The target is a phasin protein from Phyllobacteriaceae.

Target sequence: MTDWVAILKEQTATGDRMGREVPQMLANPDISEAQVKTLFSALEKQAEFVEKLRMALEKFGHDFSIIKAAERLEERYADLAASVAEKLKAMRG

Starting binder: DEELERMTEEEIDREIARLRKDPDAPKALKALEIRVNALLDALARMPDNSAAQKEKIARVERFVAKIRRALREVARMIVDGLRNQ

In silico complex, binder last:
Amino acid sequence: MTDWVAILKEQTATGDRMGREVPQMLANPDISEAQVKTLFSALEKQAEFVEKLRMALEKFGHDFSIIKAAERLEERYADLAASVAEKLKAMRG
Amino acid sequence: DEELERMTEEEIDREIARLRKDPDAPKALKALEIRVNALLDALARMPDNSAAQKEKIARVERFVAKIRRALREVARMIVDGLRNQ
Repeated sequence: MTDWVAILKEQTATGDRMGREVPQMLANPDISEAQVKTLFSALEKQAEFVEKLRMALEKFGHDFSIIKAAERLEERYADLAASVAEKLKAMRG
Repeated sequence: DEELERMTEEEIDREIARLRKDPDAPKALKALEIRVNALLDALARMPDNSAAQKEKIARVERFVAKIRRALREVARMIVDGLRNQ
């Protein structure tokens, strides 16, 4: 039996770290366009994973509060991805 | 947010489509997402357990998911260098 709640806890910790590190990376004046694109791809993959995690939590009837936590992770990754896209747009001028 | 509360799925789809054409689409979509999340939180706090209330909550949750997907799509188009406005 898959422990979806344990996976969510791991992903929450990862999301917290990304929430701190991504803005720091984007603020680095030496970051390259290629690095920004790589970061975007990583965030996209995380967003897809968390979306599937939320769907699994819903499918197996987990508590609303746990499902809501997964939804907030989805939102965080969407917001981070948008920030990275905005940075790339600004770099291309 | 009474306007959002009364919206149909088709109406939110049209609003999202309009915002995707905004010159600052990521910001516009995020602003809408914030409004819809605020409505969802308000509805979830109400002591109304009726089937109608539960259906409304489920519908508003779908709005959030649609907006989140649109935001991701717009970000992807920006990264790929495609016109998103």

All structures and binding outcomes here are computational predictions, and none has been measured.

## Step 1: N37E

What happens when Asn37, in binder helix 3, becomes glutamate?

The variant is predicted to bind far worse, so the starting design remains the running best. Asn37 hydrogen-bonds to target Glu75, whereas the variant cannot be placed reliably on the target. The mutation probably turns that hydrogen bond into repulsion between acids.

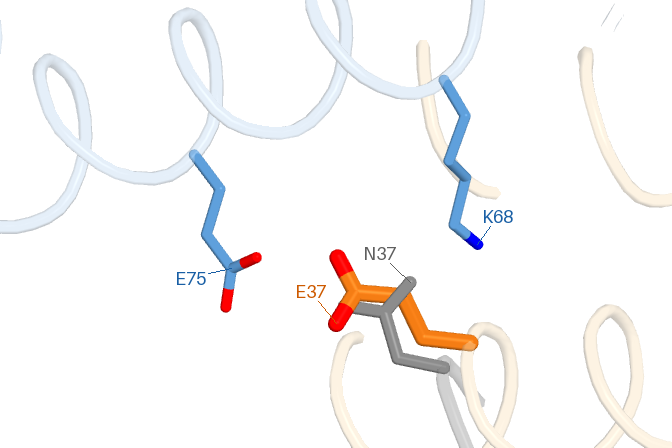
N37E is shown with target Lys68 and Glu75, the old side chain in gray, the new in orange and target residues in blue. The close-ups each come from a single predicted structure, whose polar contacts are dashed; some don't hold up in repeat predictions, and the text doesn't count them.

## Step 2: R69K

Does it matter if lysine replaces Arg69 in binder helix 4?

The modelled interaction gets stronger, and R69K is carried forward. Neither side chain keeps a steady hold on the target, so direct contacts do not explain the gain. Elsewhere, binder Lys30 gains a hydrogen bond to target Ser83 and a salt bridge to Glu86, while binder Glu61 pairs with target Lys68.

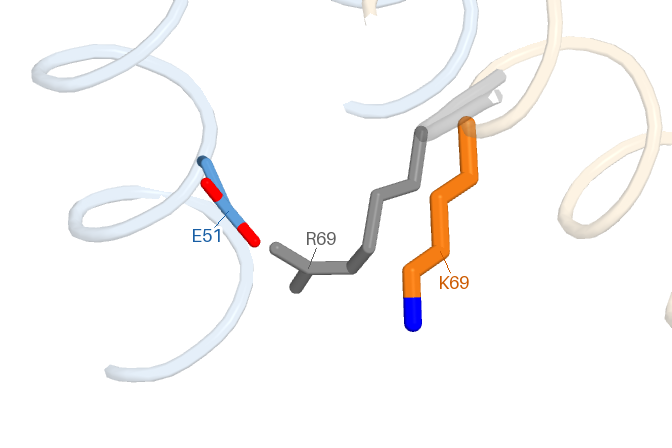
R69K is shown with target Glu51.

## Step 3: E61R

What does reversing the charge of Glu61 in binder helix 4 do?

E61R is expected to enhance affinity and joins the running best. Both side chains lie against target Phe64, but arginine trades the salt bridge to target Lys68 for bridges to Glu58 and Glu71. Binder Asp41 takes over target Lys68, and binder Lys30 shifts to target Glu75 and Asp79. A positive charge appears to suit this mostly acidic patch.

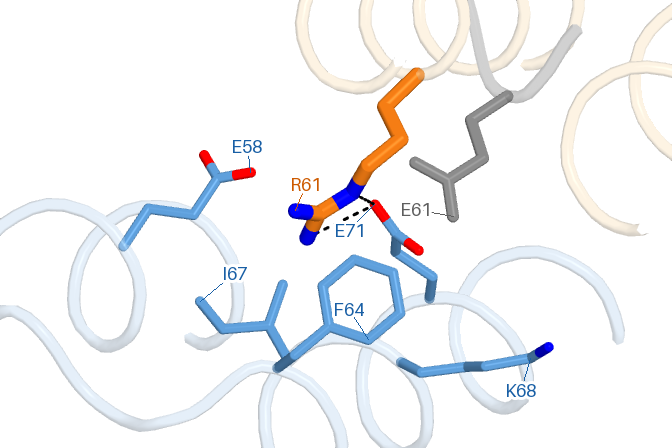
E61R is shown with target Glu58, Phe64, Lys68 and Glu71.

## Step 4: R72E

How does the opposite reversal fare at Arg72 in binder helix 4?

Predicted binding is far worse, and the mutation is dropped. Arg72 rests against target Ala47 and Ala78 and forms a salt bridge with Glu51. Glutamate keeps only the Ala78 contact and is probably repelled by the nearby acids.

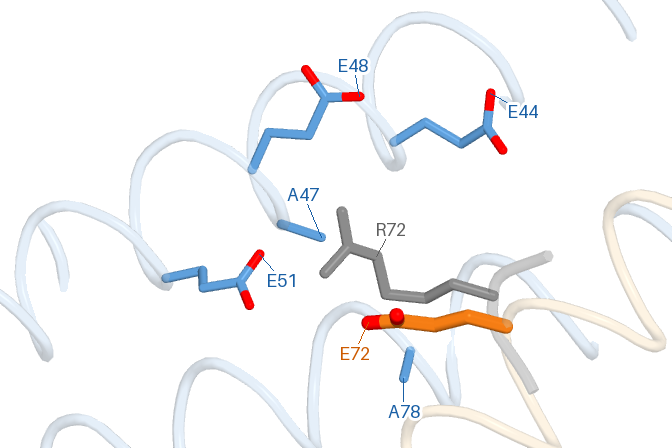
R72E is shown with target Ala47, Glu51 and Ala78.

## Step 5: A75L

What if Ala75 in binder helix 4 grows into leucine?

Expected affinity stays about the same, so the running best keeps alanine. Both residues touch target Phe40, and leucine also reaches Ala81 and Ala82. This nonpolar patch seems to have room for it, but the added contact brings no clear benefit here.

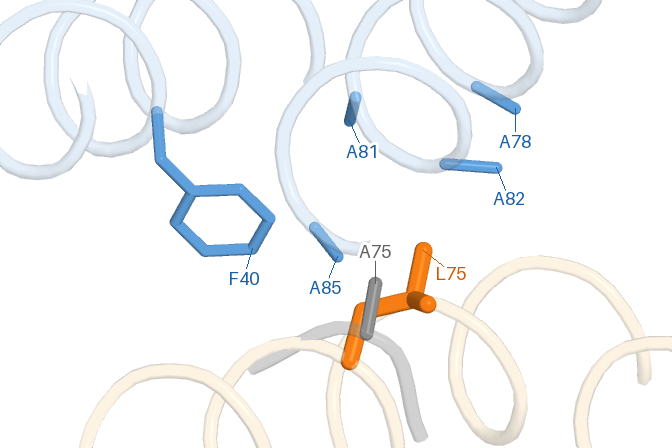
A75L is shown with target Phe40, Ala81 and Ala82.

## Step 6: I78F

How does phenylalanine compare with Ile78 in binder helix 4?

The modelled interaction gets much weaker, and isoleucine stays. Phenylalanine keeps the backbone hydrogen bond to target Arg92 but loses the packing against Ala85 and Lys89, suggesting that the flat ring fits poorly where the branched chain sits. Binder Arg68 also shifts its salt bridge from target Glu74 to Glu75.

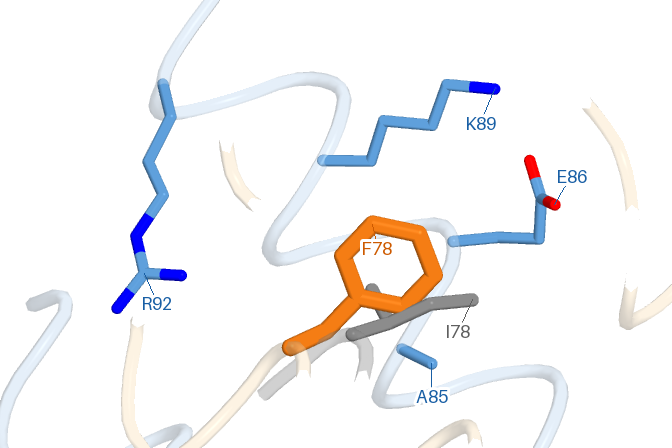
I78F is shown with target Ala85, Lys89 and Arg92.

## Step 7: L71Y

What about tyrosine in place of Leu71 in binder helix 4?

This variant is predicted to bind far better and becomes the running best. Leucine touches only target Ala82, while tyrosine lies across Ala78, Asp79 and Ala82 and hydrogen-bonds to Asp79. The small alanines probably leave room for the ring, with an acid well placed to meet its hydroxyl.

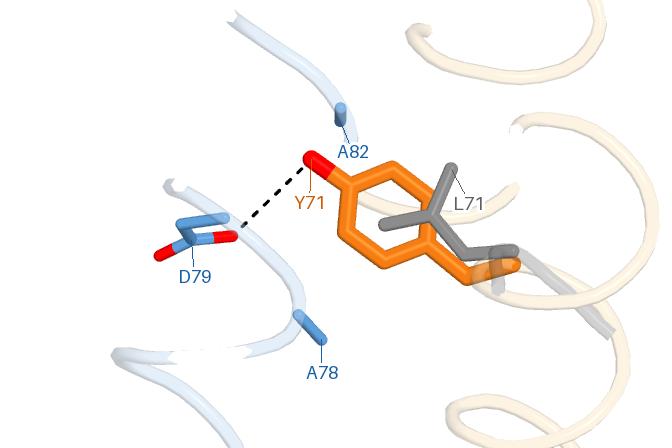
L71Y is shown with target Ala78, Asp79 and Ala82.

## Step 8: L40D+R61Y+R76K

What follows from combining L40D in binder helix 3 with R61Y and R76K in helix 4?

The set is expected to reduce affinity sharply and is not kept. In the running best, binder Leu40 and Arg61 both touch target Phe64, and binder Arg61 and Arg76 pair with target Glu71 and Glu44, respectively. The variant has no dependable modelled position. Lost nonpolar contact and lost charge could both matter, but no single mutation can be blamed.

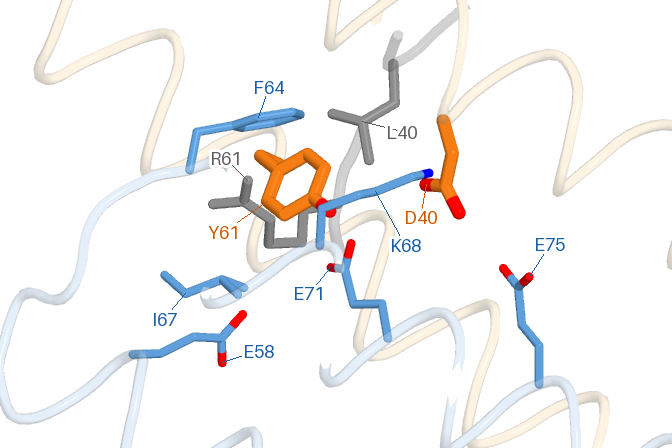
R61Y and L40D, laid onto the earlier design's pose, are shown with target Phe64, Ile67, Lys68 and Glu71.

## Step 9: D41P+R68P+R72E

How does the binder respond to prolines at Asp41 in helix 3 and Arg68 in helix 4, together with R72E?

It is predicted to bind far worse, leaving the running best unchanged. The mutations remove the side chains that form salt bridges with target Lys68, Glu74, Glu75 and Glu51, and no convincing complex emerges. Prolines tend to disrupt helices, though R72E is already very costly alone, so their share is unknown.

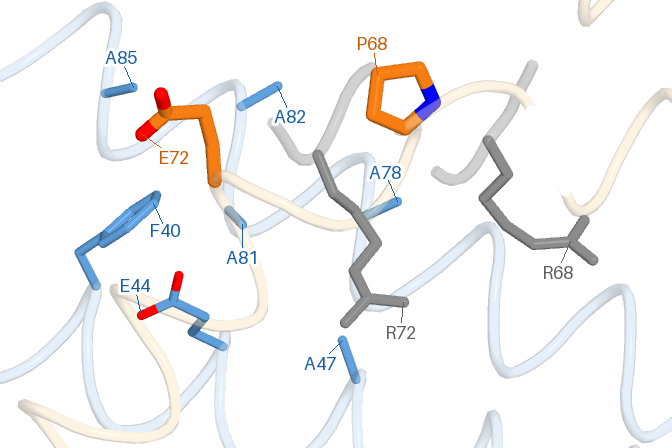
R72E and R68P, laid onto the earlier design's pose, are shown with target Phe40, Glu44, Ala47 and Ala78.

## Step 10: R68A

What if binder Arg68 alone is shortened to alanine?

Expected affinity falls steeply, so arginine stays. Although close to the positive target Arg54, Arg68 lies along target Glu74 and Glu75 and forms salt bridges with both. Alanine offers neither that reach nor that charge, which may be why the variant's placement is uncertain.

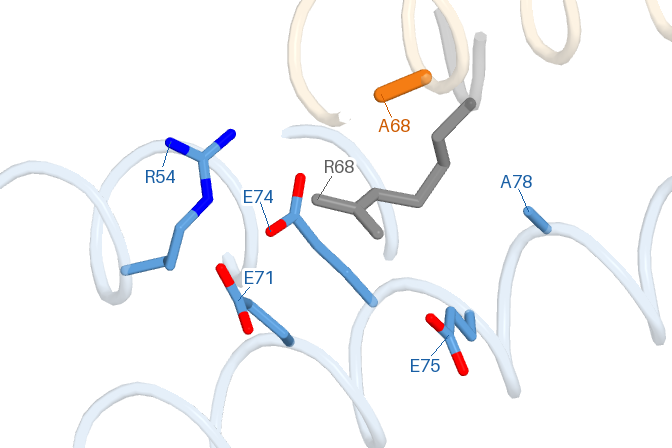
R68A, laid onto the earlier design's pose, is shown with target Arg54, Glu74 and Glu75.

## Step 11: E33L

What is the effect of swapping Glu33 in binder helix 3 for leucine?

The modelled interaction is essentially unchanged, and the mutation is left out. Glu33 sits near target Glu75 and Asp79, which share its negative charge. Leucine removes that mismatch and still touches Glu75, so the repulsion seems to cost little.

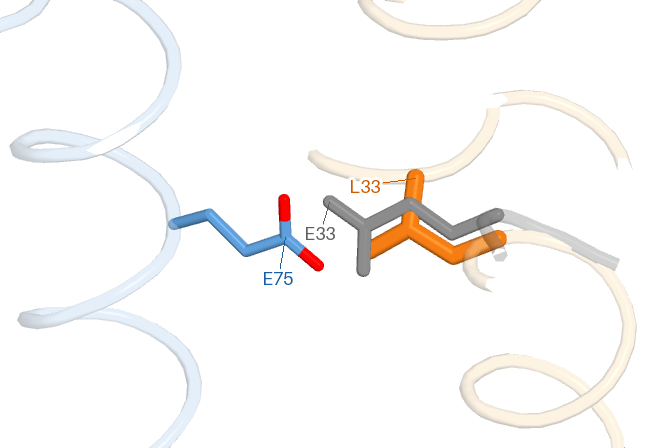
E33L is shown with target Glu75.

## Step 12: G81L

What happens when Gly81 in binder helix 4 becomes leucine?

G81L is expected to reduce affinity greatly and is discarded. Glycine only grazes target Arg92, and the leucine variant cannot be positioned with confidence. There may be too little room for a bulky side chain, but such a faint contact does not settle the cause.

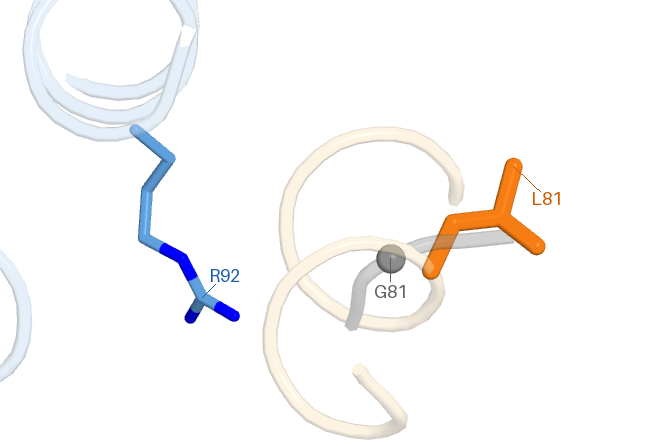
G81L is shown with target Arg92.

## Step 13: V64G+A75L+R83L

How do glycine at position 64 and leucines at 75 and 83 act together in binder helix 4?

The modelled interaction gets stronger, and all three mutations enter the running best. Leu83 lies against target Lys37 and Leu88, where Arg83 has no lasting contact. Leu75 again adds target Ala81 and Ala82 to its Phe40 contact, while Gly64 gives up only valine's light touch on target Glu75. Wider nonpolar packing is a plausible cause, but A75L alone is neutral in step 5, and the others are not tested separately.

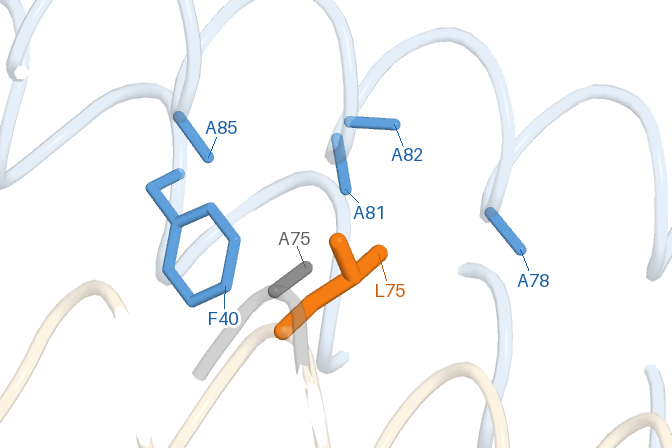
A75L is shown with target Phe40, Ala81 and Ala82.

## Step 14: K30R+R76S+L82Y

What comes of K30R in binder helix 3 alongside R76S and L82Y in helix 4?

The combination is predicted to bind far worse and is set aside. Arg30 preserves the salt bridge to target Asp79, and Tyr82 keeps leucine's contacts with target Leu88, Lys89 and Arg92 while adding packing against Arg92. Ser76, however, loses the bridge to target Glu44 and scarcely reaches Phe40. That is the most visible loss, although this step does not isolate it.

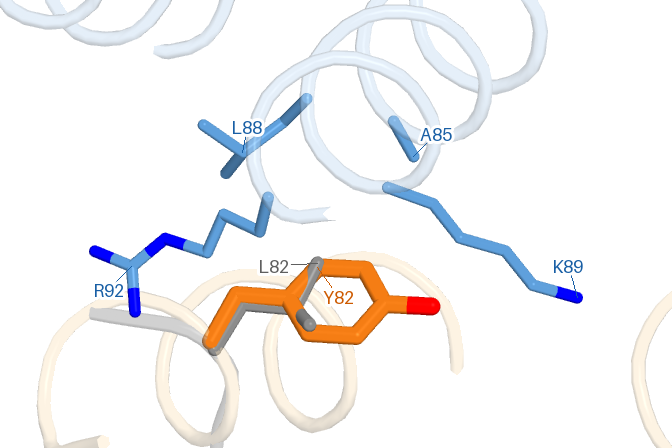
L82Y is shown with target Leu88, Lys89 and Arg92.

## Step 15: E33L

How does leucine at binder position 33 fare in the present running best?

Predicted affinity holds about level, and Glu33 remains. As in step 11, leucine touches target Glu75 without the clash of like charges. Contacts shift elsewhere, with binder Leu75 leaving target Ala81 and binder Arg76 settling against target Glu44, to no clear net effect.

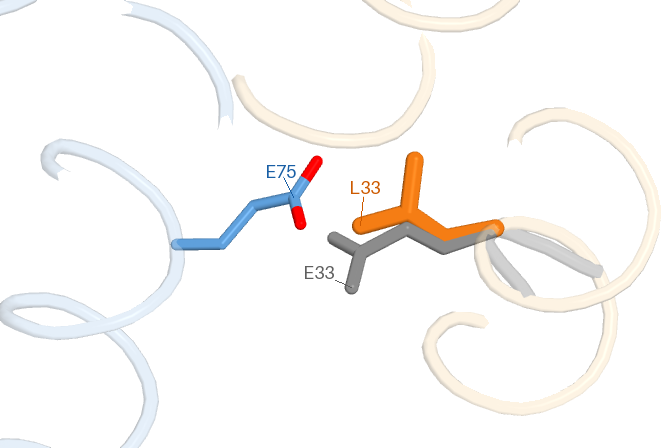
E33L is shown beside target Glu75.

## Step 16: L40E+L75F+Q85N

What if the binder takes L40E in helix 3, L75F in helix 4 and Q85N at its tail?

The modelled interaction gets much weaker, so none is carried forward. Leu40 only brushes target Phe64, whereas Glu40 pairs with target Lys68 but sits near the acidic Glu71. Phe75 leaves target Phe40 and Ala81 for Ala85 and Glu86, keeping Ala82. Either residue at binder position 85 just grazes target Arg92. Binder Asn37 also loses its hydrogen bonds to the target, so altered packing and lost polar contacts may both contribute.

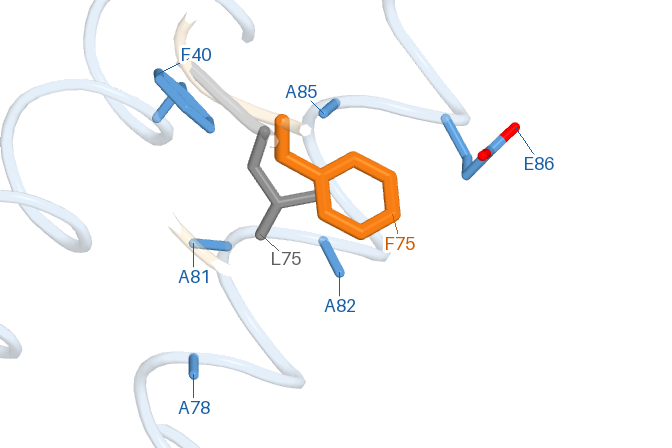
L75F is shown with target Phe40, Ala81, Ala82, Ala85 and Glu86.

## Step 17: E33L+A44E+K69R

What do E33L and A44E in binder helix 3 do when position 69 returns to arginine?

The variant is predicted to bind about as well, and the running best stands. Leu33 still touches target Glu75. Glu44 loosens alanine's contact with target Phe64, while Arg69 gains a salt bridge to target Glu51. These effects may cancel, or each may be small.

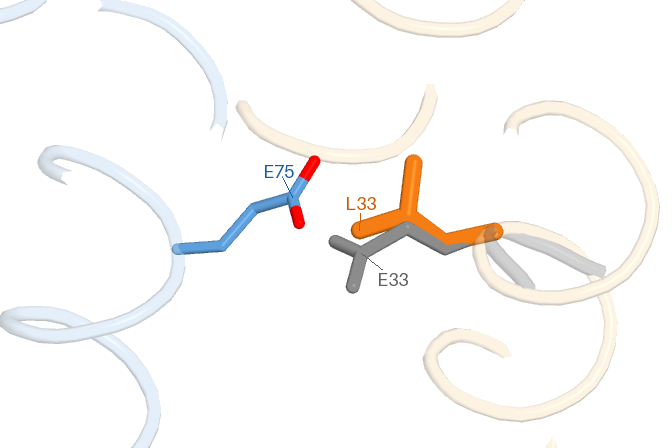
The E33L mutation of this set is shown with target Glu75.

## Step 18: E33R

Does a positive charge at binder position 33 change anything?

Expected affinity is much the same, and E33R is not adopted. Arginine keeps the contact with target Glu75 and adds a salt bridge to Asp79. Meanwhile, binder Arg68 trades its bridge to target Glu75 for one to Glu51, and binder Arg72 loses target Glu51 and Ala78. This rearrangement may offset the new pairing.

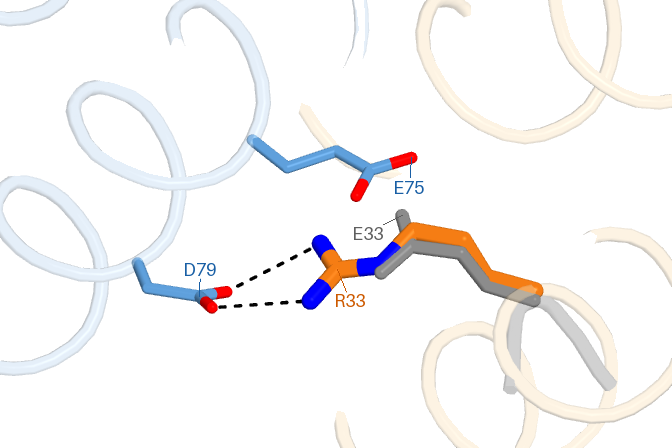
E33R is shown with target Glu75 and Asp79.

## Step 19: R68Y

How does tyrosine compare with Arg68 in binder helix 4?

R68Y is expected to reduce affinity greatly, so arginine is retained. Tyrosine still lies against target Glu74 and Glu75 but cannot make arginine's salt bridges to Glu71, Glu74 and Glu75. Together with R68A, this suggests that the position needs positive charge and that bulk is no substitute.

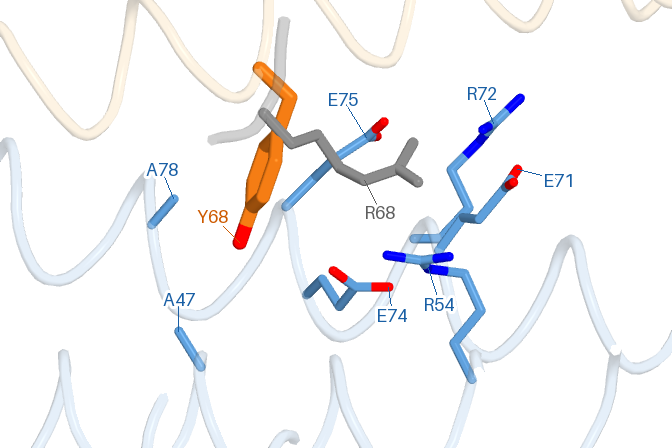
R68Y is shown with target Glu71, Glu74 and Glu75.

## The overall best

Which design ranks highest?

The design from step 13, carrying E61R+V64G+R69K+L71Y+A75L+R83L, is predicted to bind far better than the start, and its interface is modelled with confidence.

Final binder: DEELERMTEEEIDREIARLRKDPDAPKALKALEIRVNALLDALARMPDNSAAQKEKIARVRRFGAKIRKAYREVLRMIVDGLLNQ

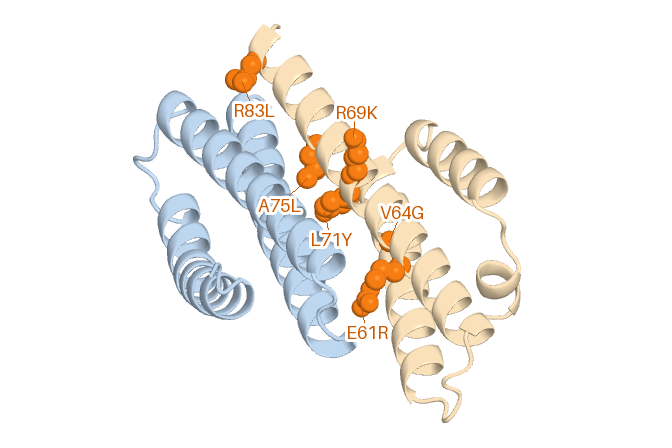
The whole final complex is shown with the target in pale blue, the binder in pale orange and side chains that differ from the start as orange spheres.

## What the target wants

What should a binder offer this surface?

The predictions favor long, positive side chains along binder helix 4, facing the target's acids. Binder Arg61 meets target Glu71, binder Arg68 meets target Glu71, Glu74 and Glu75, and binder Arg72 meets target Glu51 and Glu74. Binder Arg76 pairs with target Glu44, though it is changed only in combinations. In binder helix 3, neutral Asn37 supplies hydrogen bonds, while position 33 tolerates acidic, nonpolar and basic residues.

Around the target's alanines, the predictions favor a close match of shape. Binder position 71 prefers tyrosine, which covers target Ala78 and hydrogen-bonds to Asp79, while binder position 78 prefers isoleucine to phenylalanine. Binder Leu75, Val79, Leu82 and Leu83 lay aliphatic chains over the patch around target Phe40 and Leu88.

On the binder, the predictions argue against acids at positions 37 and 72, loss of charge at 68 and bulk at Gly81. An added contact alone is no assurance of stronger predicted binding.